Biochemist: The target is a YwpF-like protein from Bacillaceae, possibly just one domain of it.

Its sequence: MKTFKLAALSILHDEVHREDISLIDGLIINKEDNRNRWLIEMYLDKKYEELFSRLQQANEEFRLQVTISHKSNDPANMLATVRSITRMSEHMSVLMDGLLVRNKTDLAEIVLANLVEQGLQGEALLKEFKHQLHERRGIKETVKGV

The starting design, a 77-residue minibinder: MTVEEKLNMLREMLKASDVSEEEKAELLKLIDQVEFDYKNGKPVDGYIEEILAMVSKYEQLALIVIRIQQAIHEAQQ

A model of the two together, with the target as the first chain:
Amino acid sequence: MKTFKLAALSILHDEVHREDISLIDGLIINKEDNRNRWLIEMYLDKKYEELFSRLQQANEEFRLQVTISHKSNDPANMLATVRSITRMSEHMSVLMDGLLVRNKTDLAEIVLANLVEQGLQGEALLKEFKHQLHERRGIKETVKGV
Amino acid sequence: MTVEEKLNMLREMLKASDVSEEEKAELLKLIDQVEFDYKNGKPVDGYIEEILAMVSKYEQLALIVIRIQQAIHEAQQ
Repeated sequence: MKTFKLAALSILHDEVHREDISLIDGLIINKEDNRNRWLIEMYLDKKYEELFSRLQQANEEFRLQVTISHKSNDPANMLATVRSITRMSEHMSVLMDGLLVRNKTDLAEIVLANLVEQGLQGEALLKEFKHQLHERRGIKETVKGV
Repeated sequence: MTVEEKLNMLREMLKASDVSEEEKAELLKLIDQVEFDYKNGKPVDGYIEEILAMVSKYEQLALIVIRIQQAIHEAQQ
């Protein structure tokens, strides 16, 4: 696993609406598992509790842009879910599971590999594969070398 | 955030956690020792590893300890 500073994070609510999250501190970890899985940890003002509690309770996959190591770096696009929230008197800590979206072909390969690993076969595999790609349509790819 | 501010964040999260009161007391003593030795330029690796071992099953606590370890390493460069 490789760990990096989380320099910035924005939630992409829809095609035109994004929410920049004011990080007090952040850490992002590449699991290096050939599945583009990352861990994201944020230390935040407690004002974000309603937002992340709602995302956690819905068990909702949502879209992120993250800037890794330095604020000047190009953002990476991720799909995320909230894993846990620790609540303190003035602050909160949010742990998220992230899936890096390099490009749509890579995403499709990862989705397929995961479904095969779960033991899906035949028409069940095809149905679930189409469903997951449909749910993720319009996802932004991560620009490399721009 | 400074190393000292991250240590305070760890104290806050520890107090909010499900860690037993006996283990919390031991961990707080170790955190105090890390802060003291860090401020005096002494090596803290042993105490950091001891804290990490004690909190390893508490994923968010372990991640903060890793963040503190990285911050100390960066401050020494």

Where does it sit?

Structural biologist: Across the target's β-strands and the loop residue M88, mainly using its own helices 1 and 4. Every structure and outcome here is computed, and none is measured.

Biochemist: Would a design with binder mutations M9→V, L63→H and Q70→M improve on the start?

Structural biologist: No, it is a predicted setback. Originally, M9 in helix 1 rests on the target's Y43, while in helix 4, L63 meets E41 and L95 and Q70 hydrogen-bonds to T3. The variant has no reliable pose. Polar histidine may suit L95 poorly, but no mutation is isolated.

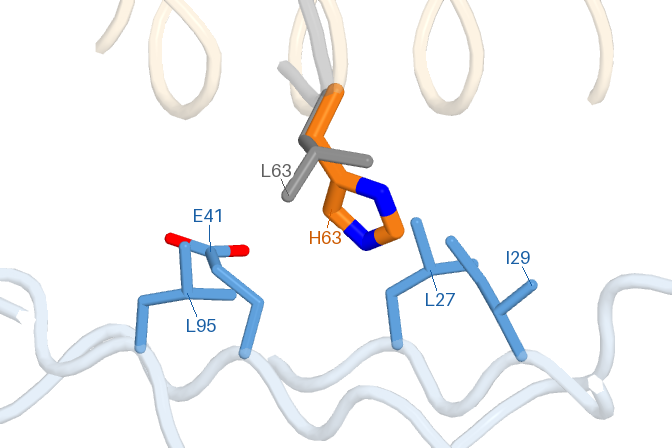
Binder mutation L63→H, laid onto the earlier pose, with the old side chain gray, the new one orange and target residues L27, I29, E41 and L95 blue. Throughout, dashed lines are the polar contacts of just the one model drawn; the text follows the consensus of the predictions, so the two can differ.

Biochemist: Is Q60→H, in helix 4, worth keeping?

Structural biologist: Yes, predicted binding improves. Glutamine hydrogen-bonds to the target's S84, T86 and S93 and touches L95. Histidine gives up the T86 bond but keeps the serine bonds and lies against both serines, V94 and L95. Its ring probably suits a patch that needs both polarity and packing. This becomes the current lead.

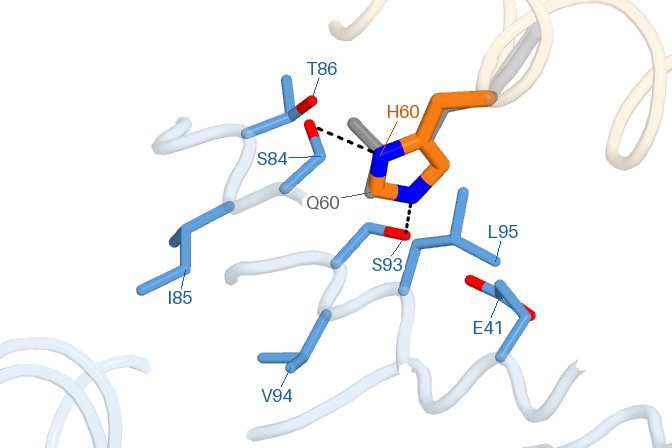
Q60→H with target residues S84, T86, S93, V94 and L95.

Biochemist: Would you expect M9→I to destabilise the complex?

Structural biologist: Yes, likely severely. Methionine lies against the target's Y43, whereas isoleucine leaves the pose uncertain. Its stiffer, branched shape may fit badly among these neighbours, though no contacts are available to confirm that.

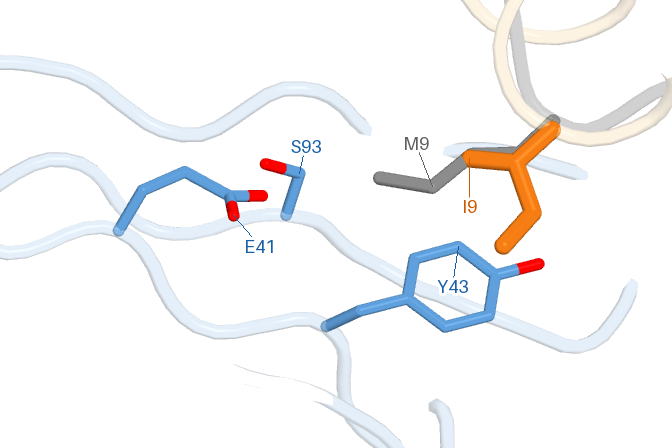
M9→I with target residues E41, Y43 and S93.

Biochemist: Would swapping in E12→M, M13→N and H60→V improve the current lead?

Structural biologist: No, the predicted setback is large, with no dependable pose. In helix 1, E12 touches the target's M88, and M13 covers T86, M88 and S93. Asparagine offers less hydrophobic surface, and valine cannot make H60's serine bonds. Either could contribute.

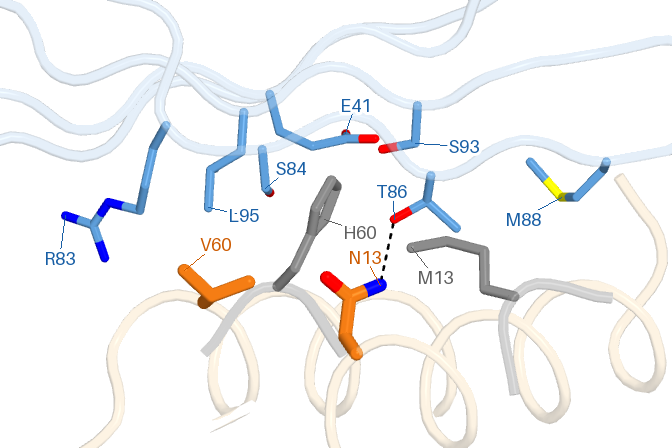
H60→V and M13→N with target residues S84, T86, M88, S93 and L95.

Biochemist: Are E12→D and L63→E worth adopting?

Structural biologist: No, predicted binding falls sharply and the pose becomes uncertain. Aspartate shortens the side chain that reaches the target's M88. Glutamate puts a charge where leucine meets the target's I29 and L95, near acidic E41. That looks unfavourable, although the effects cannot be separated.

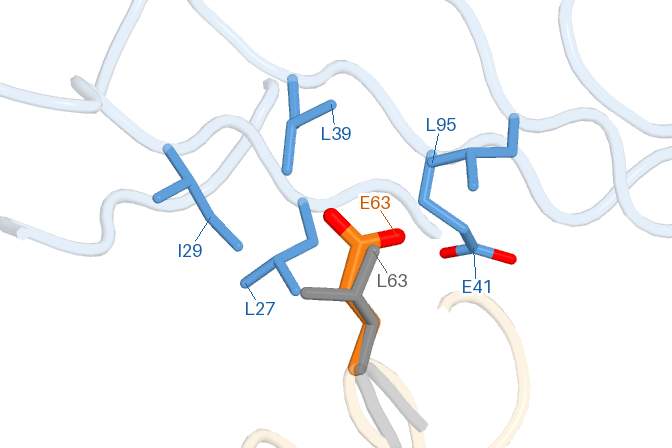
L63→E, laid onto the earlier pose, with target residues I29, E41 and L95.

Biochemist: Would I64→A and R67→E, both in helix 4, destabilise the complex?

Structural biologist: Yes, that is the prediction. R67 forms salt bridges with the target's D25 and E41. Glutamate still touches L27 but brings negative charge close to D25, and A64 only grazes E41, which isoleucine leans on. Charge repulsion is a plausible cause, though not an isolated one.

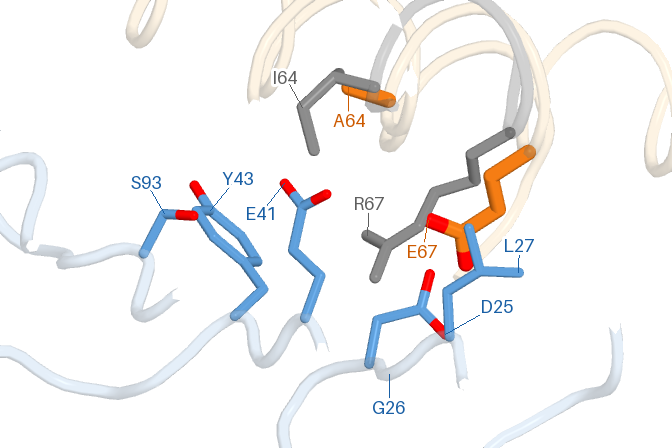
R67→E and I64→A with target residues D25, L27 and E41.

Biochemist: Would M13→S with H60→N make a better design?

Structural biologist: No, it is predicted to be far worse, and cannot be placed reliably. Both side chains shrink, probably leaving the target's surface around M88, S93 and V94 poorly covered. Asparagine can hydrogen-bond, but lacks histidine's ring.

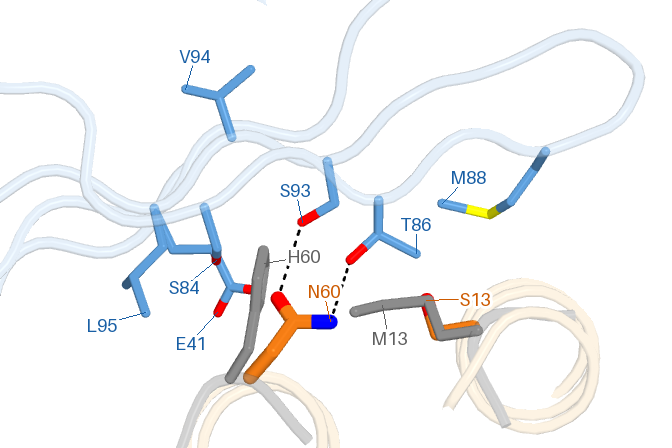
H60→N and M13→S with target residues S84, M88, S93 and V94.

Biochemist: Is M9→W worth keeping?

Structural biologist: No, modelled binding declines. Tryptophan spreads beyond the target's Y43 to D25, E41 and M88, but the binder's H60 loses packing against S84 and V94, and its L63 leaves L95. The bulk in helix 1 seems to unseat helix 4.

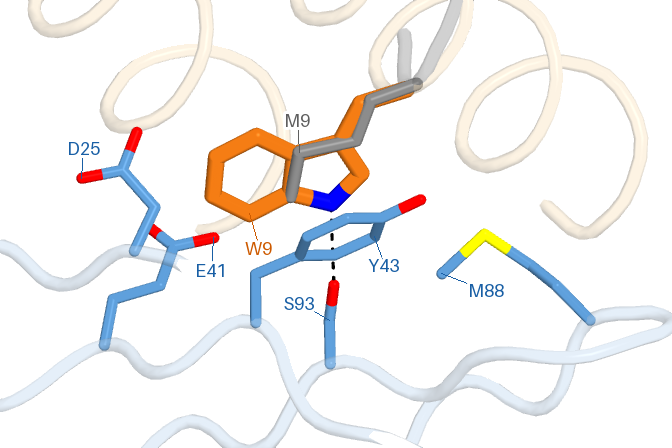
M9→W with target residues D25, E41, Y43 and M88.

Biochemist: Would M9→I, M13→F and I64→S together destabilise the complex?

Structural biologist: No, they likely stabilise it, and all carry into the current lead. I9 stays on the target's Y43, F13 adds Y43 to methionine's contacts, and S64 lets go of E41. The binder's E12 gains hydrogen bonds to Y43 and H91, while H60 loses packing on V94 and L95. Since M9→I alone fares badly, its effect apparently depends on its neighbours.

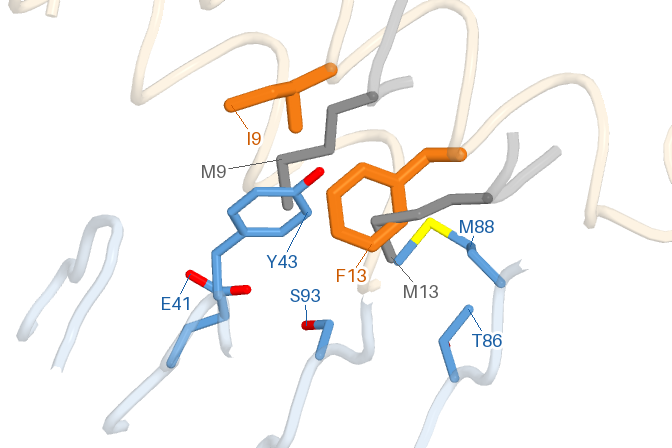
M13→F and M9→I with target residues Y43, T86, M88 and S93.

Biochemist: Would E59→L, in helix 4, improve the current lead?

Structural biologist: No, it is a major predicted setback, with no trustworthy pose. Glutamate lies against the target's R83 and L95 and forms a salt bridge with R83. Leucine cannot pair with that charge, which suggests the bridge helps anchor the binder.

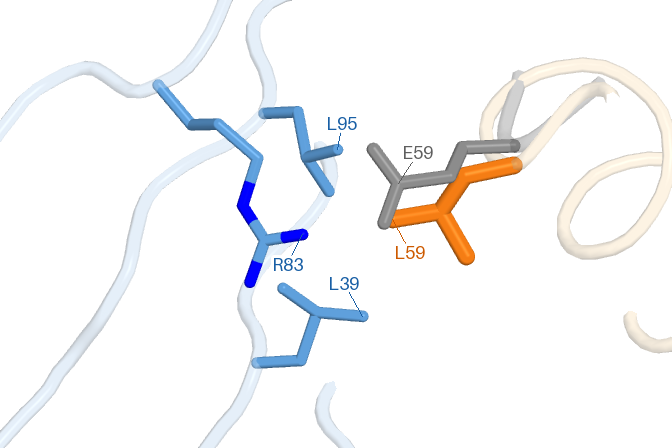
E59→L with target residues R83 and L95.

Biochemist: Are M1→P and Q70→L worth adopting?

Structural biologist: Yes, predicted binding improves greatly, and both join the current lead. In the binder's opening loop, proline touches the target's I24 as well as D25. In helix 4, glutamine only brushes T3, F4, K5 and L27, whereas leucine settles against F4 and K5. Better nonpolar packing at both places may explain it, but the credit cannot be divided.

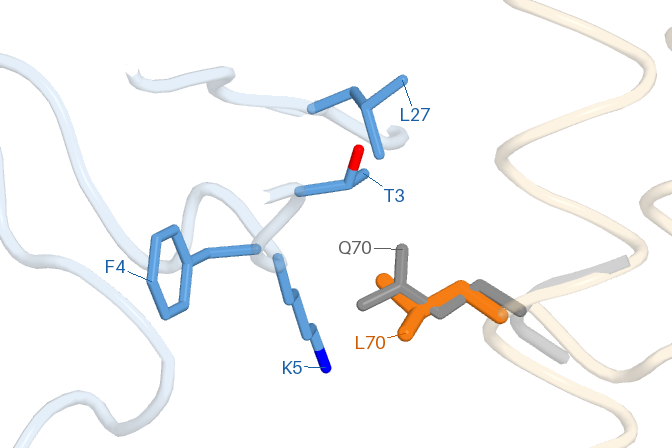
Q70→L with target residues T3, F4, K5 and L27.

Biochemist: Would you expect I9→S to destabilise the complex?

Structural biologist: Yes, it likely does. Serine still touches the target's Y43, but the binder's E12 loses its packing there, and L70 leaves the target's K5. A small polar group probably supports that aromatic ring less well.

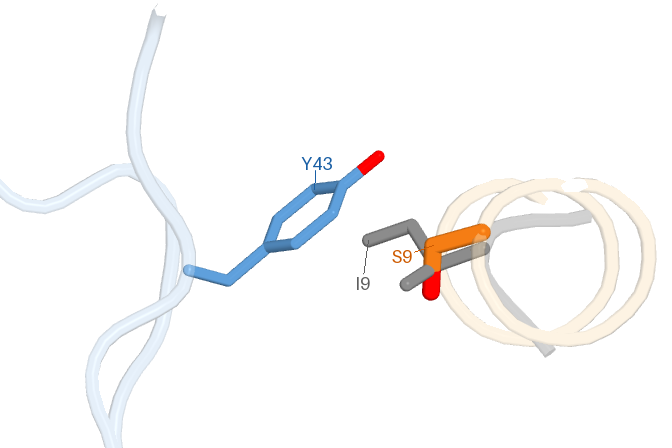
I9→S with target residue Y43.

Biochemist: Would E12→T with F13→K be an improvement?

Structural biologist: No, the predicted setback is large and the pose unresolved. Threonine is probably too short for glutamate's bonds to the target's Y43 and H91, and lysine brings charge to where phenylalanine covers Y43 and M88. Either might be responsible.

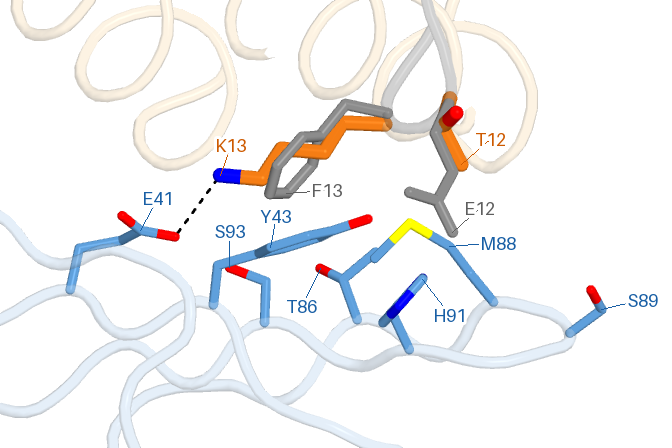
F13→K and E12→T with target residues Y43, M88, S93 and H91.

Biochemist: Is the reversion F13→M worth keeping?

Structural biologist: Yes, computed binding improves, making this the current lead. Methionine keeps only the target's M88, giving up Y43 and S93. However, the binder's H60 trades its T86 hydrogen bond for packing against S84, V94 and L95. The more flexible side chain may let helix 4 seat better.

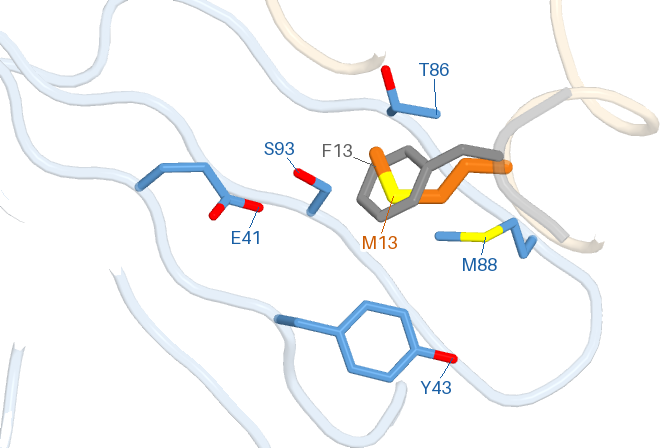
F13→M with target residues Y43, T86, M88 and S93.

Biochemist: Would K6→R, I9→M and M13→F, all in helix 1, destabilise the complex?

Structural biologist: Yes, probably. R6 keeps lysine's salt bridge with the target's D25, M9 stays on Y43, and F13 extends to Y43, T86 and S93. But the binder's H60, while regaining its T86 bond, loses I85, V94 and L95. This echoes the earlier trade-off with phenylalanine, though the other mutations may contribute.

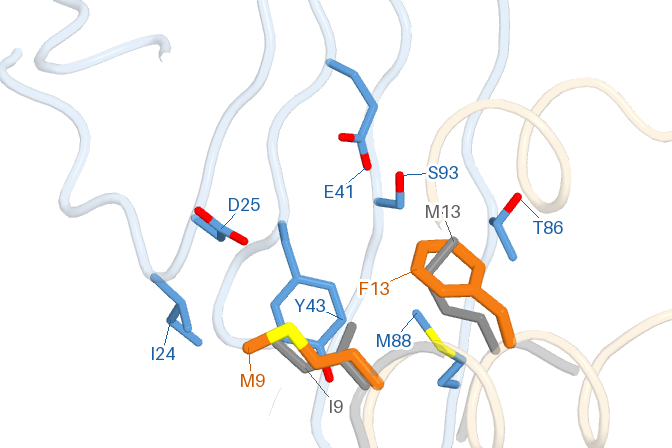
M13→F and I9→M with target residues Y43, T86, M88 and S93.

Biochemist: Would swapping in E12→Y improve the current lead?

Structural biologist: No, it is predicted to be a lateral change, so glutamate stays. Tyrosine gives up the hydrogen bonds to the target's Y43 and H91, but lies against Y43, M88 and H91 and bonds to S89 and the backbone of S89 and E90. The gains and losses seem to cancel.

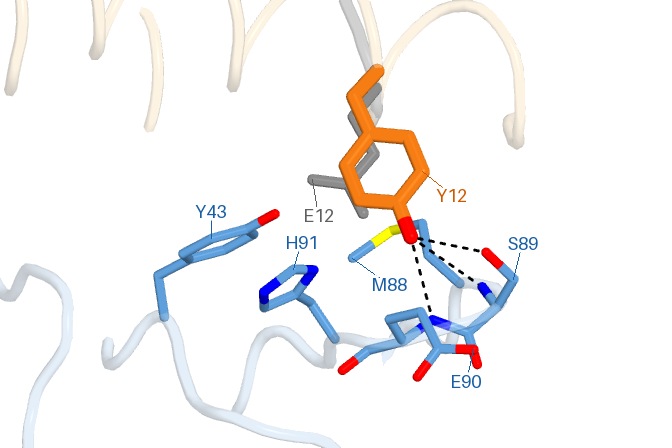
E12→Y with target residues Y43, M88, S89, E90 and H91.

Biochemist: Are P1→R, I9→L and E12→D worth adopting?

Structural biologist: No, predicted binding declines. R1 bonds to the backbone of the target's I24 but loses D25, and L9 touches I24 as well as Y43. D12 hardly reaches Y43, M88 or H91. Losing glutamate's hydrogen bonds may outweigh the additions, though that is not isolated.

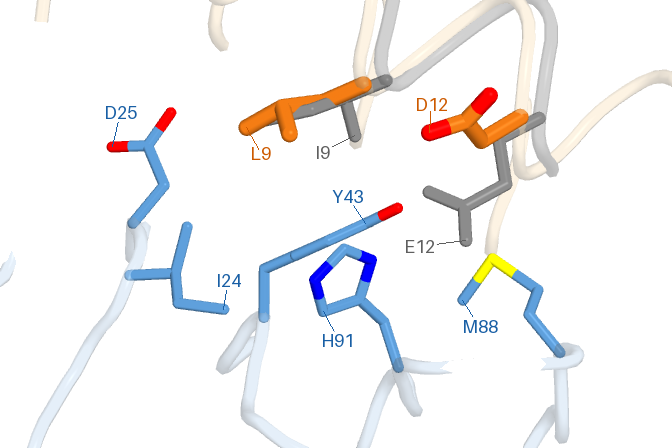
E12→D and I9→L with target residues I24, Y43, M88 and H91.

Biochemist: Would E74→I, in helix 4, destabilise the complex?

Structural biologist: No, stability likely stays about the same, and the mutation is not kept. Neither side chain makes lasting contact with the target, so the extra hydrophobic surface apparently has nothing to cover.

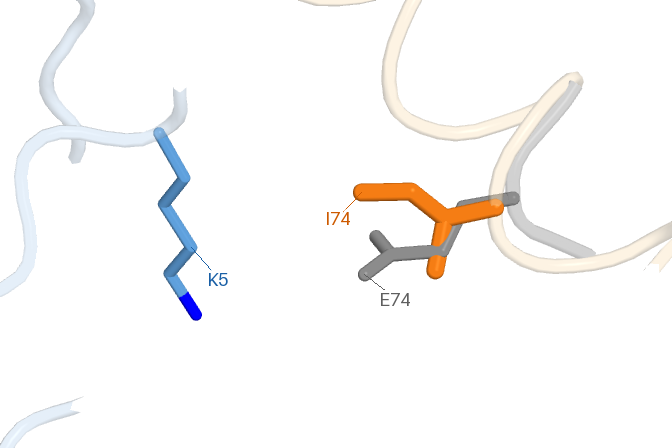
E74→I with target residue K5.

Biochemist: Which design is best overall?

Structural biologist: The one carrying M1→P, M9→I, Q60→H, I64→S and Q70→L, with methionine restored at position 13. It is predicted to bind far better than the start, with a confidently modelled interface.

Its sequence: PTVEEKLNILREMLKASDVSEEEKAELLKLIDQVEFDYKNGKPVDGYIEEILAMVSKYEHLALSVIRIQLAIHEAQQ

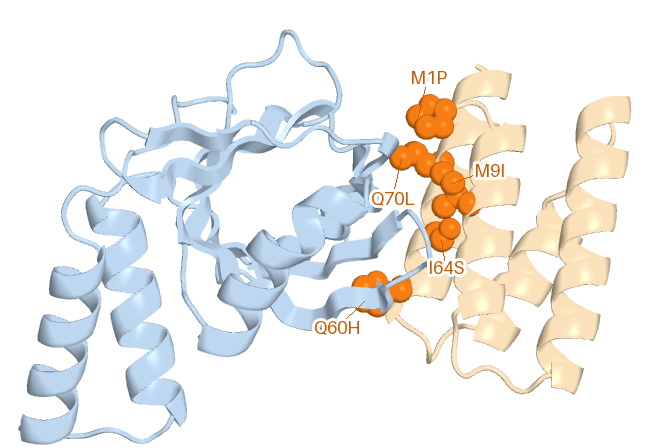
The final complex, with the target pale blue, the binder pale orange and side chains that differ from the start as orange spheres.

Biochemist: So what does this target want from a binder?

Structural biologist: In helix 4, the predictions favor histidine at 60, bonding to the target's S84 and S93 while packing against V94 and L95. Around it, they favor complementary charges, with binder E59 facing R83 and R67 facing D25 and E41. Leucine suits position 63, over L95, and position 70, against F4, though the evidence for those and for R67 comes from combined mutations.

In helix 1, they favor a medium hydrophobic residue at 9 against Y43, with isoleucine working only in the right surroundings. Position 12 suits a long side chain able to hydrogen-bond, either glutamate or tyrosine, and 13 prefers methionine against M88. The binder's K6 pairs with D25, and P1 rests on I24 and D25.

They argue against removing the charge at 59, against tryptophan or serine at 9 and, less certainly, against acids at 63 or 67 and short or polar replacements at 13. Extra contacts in helix 1 are not expected to help if they cost H60 its packing.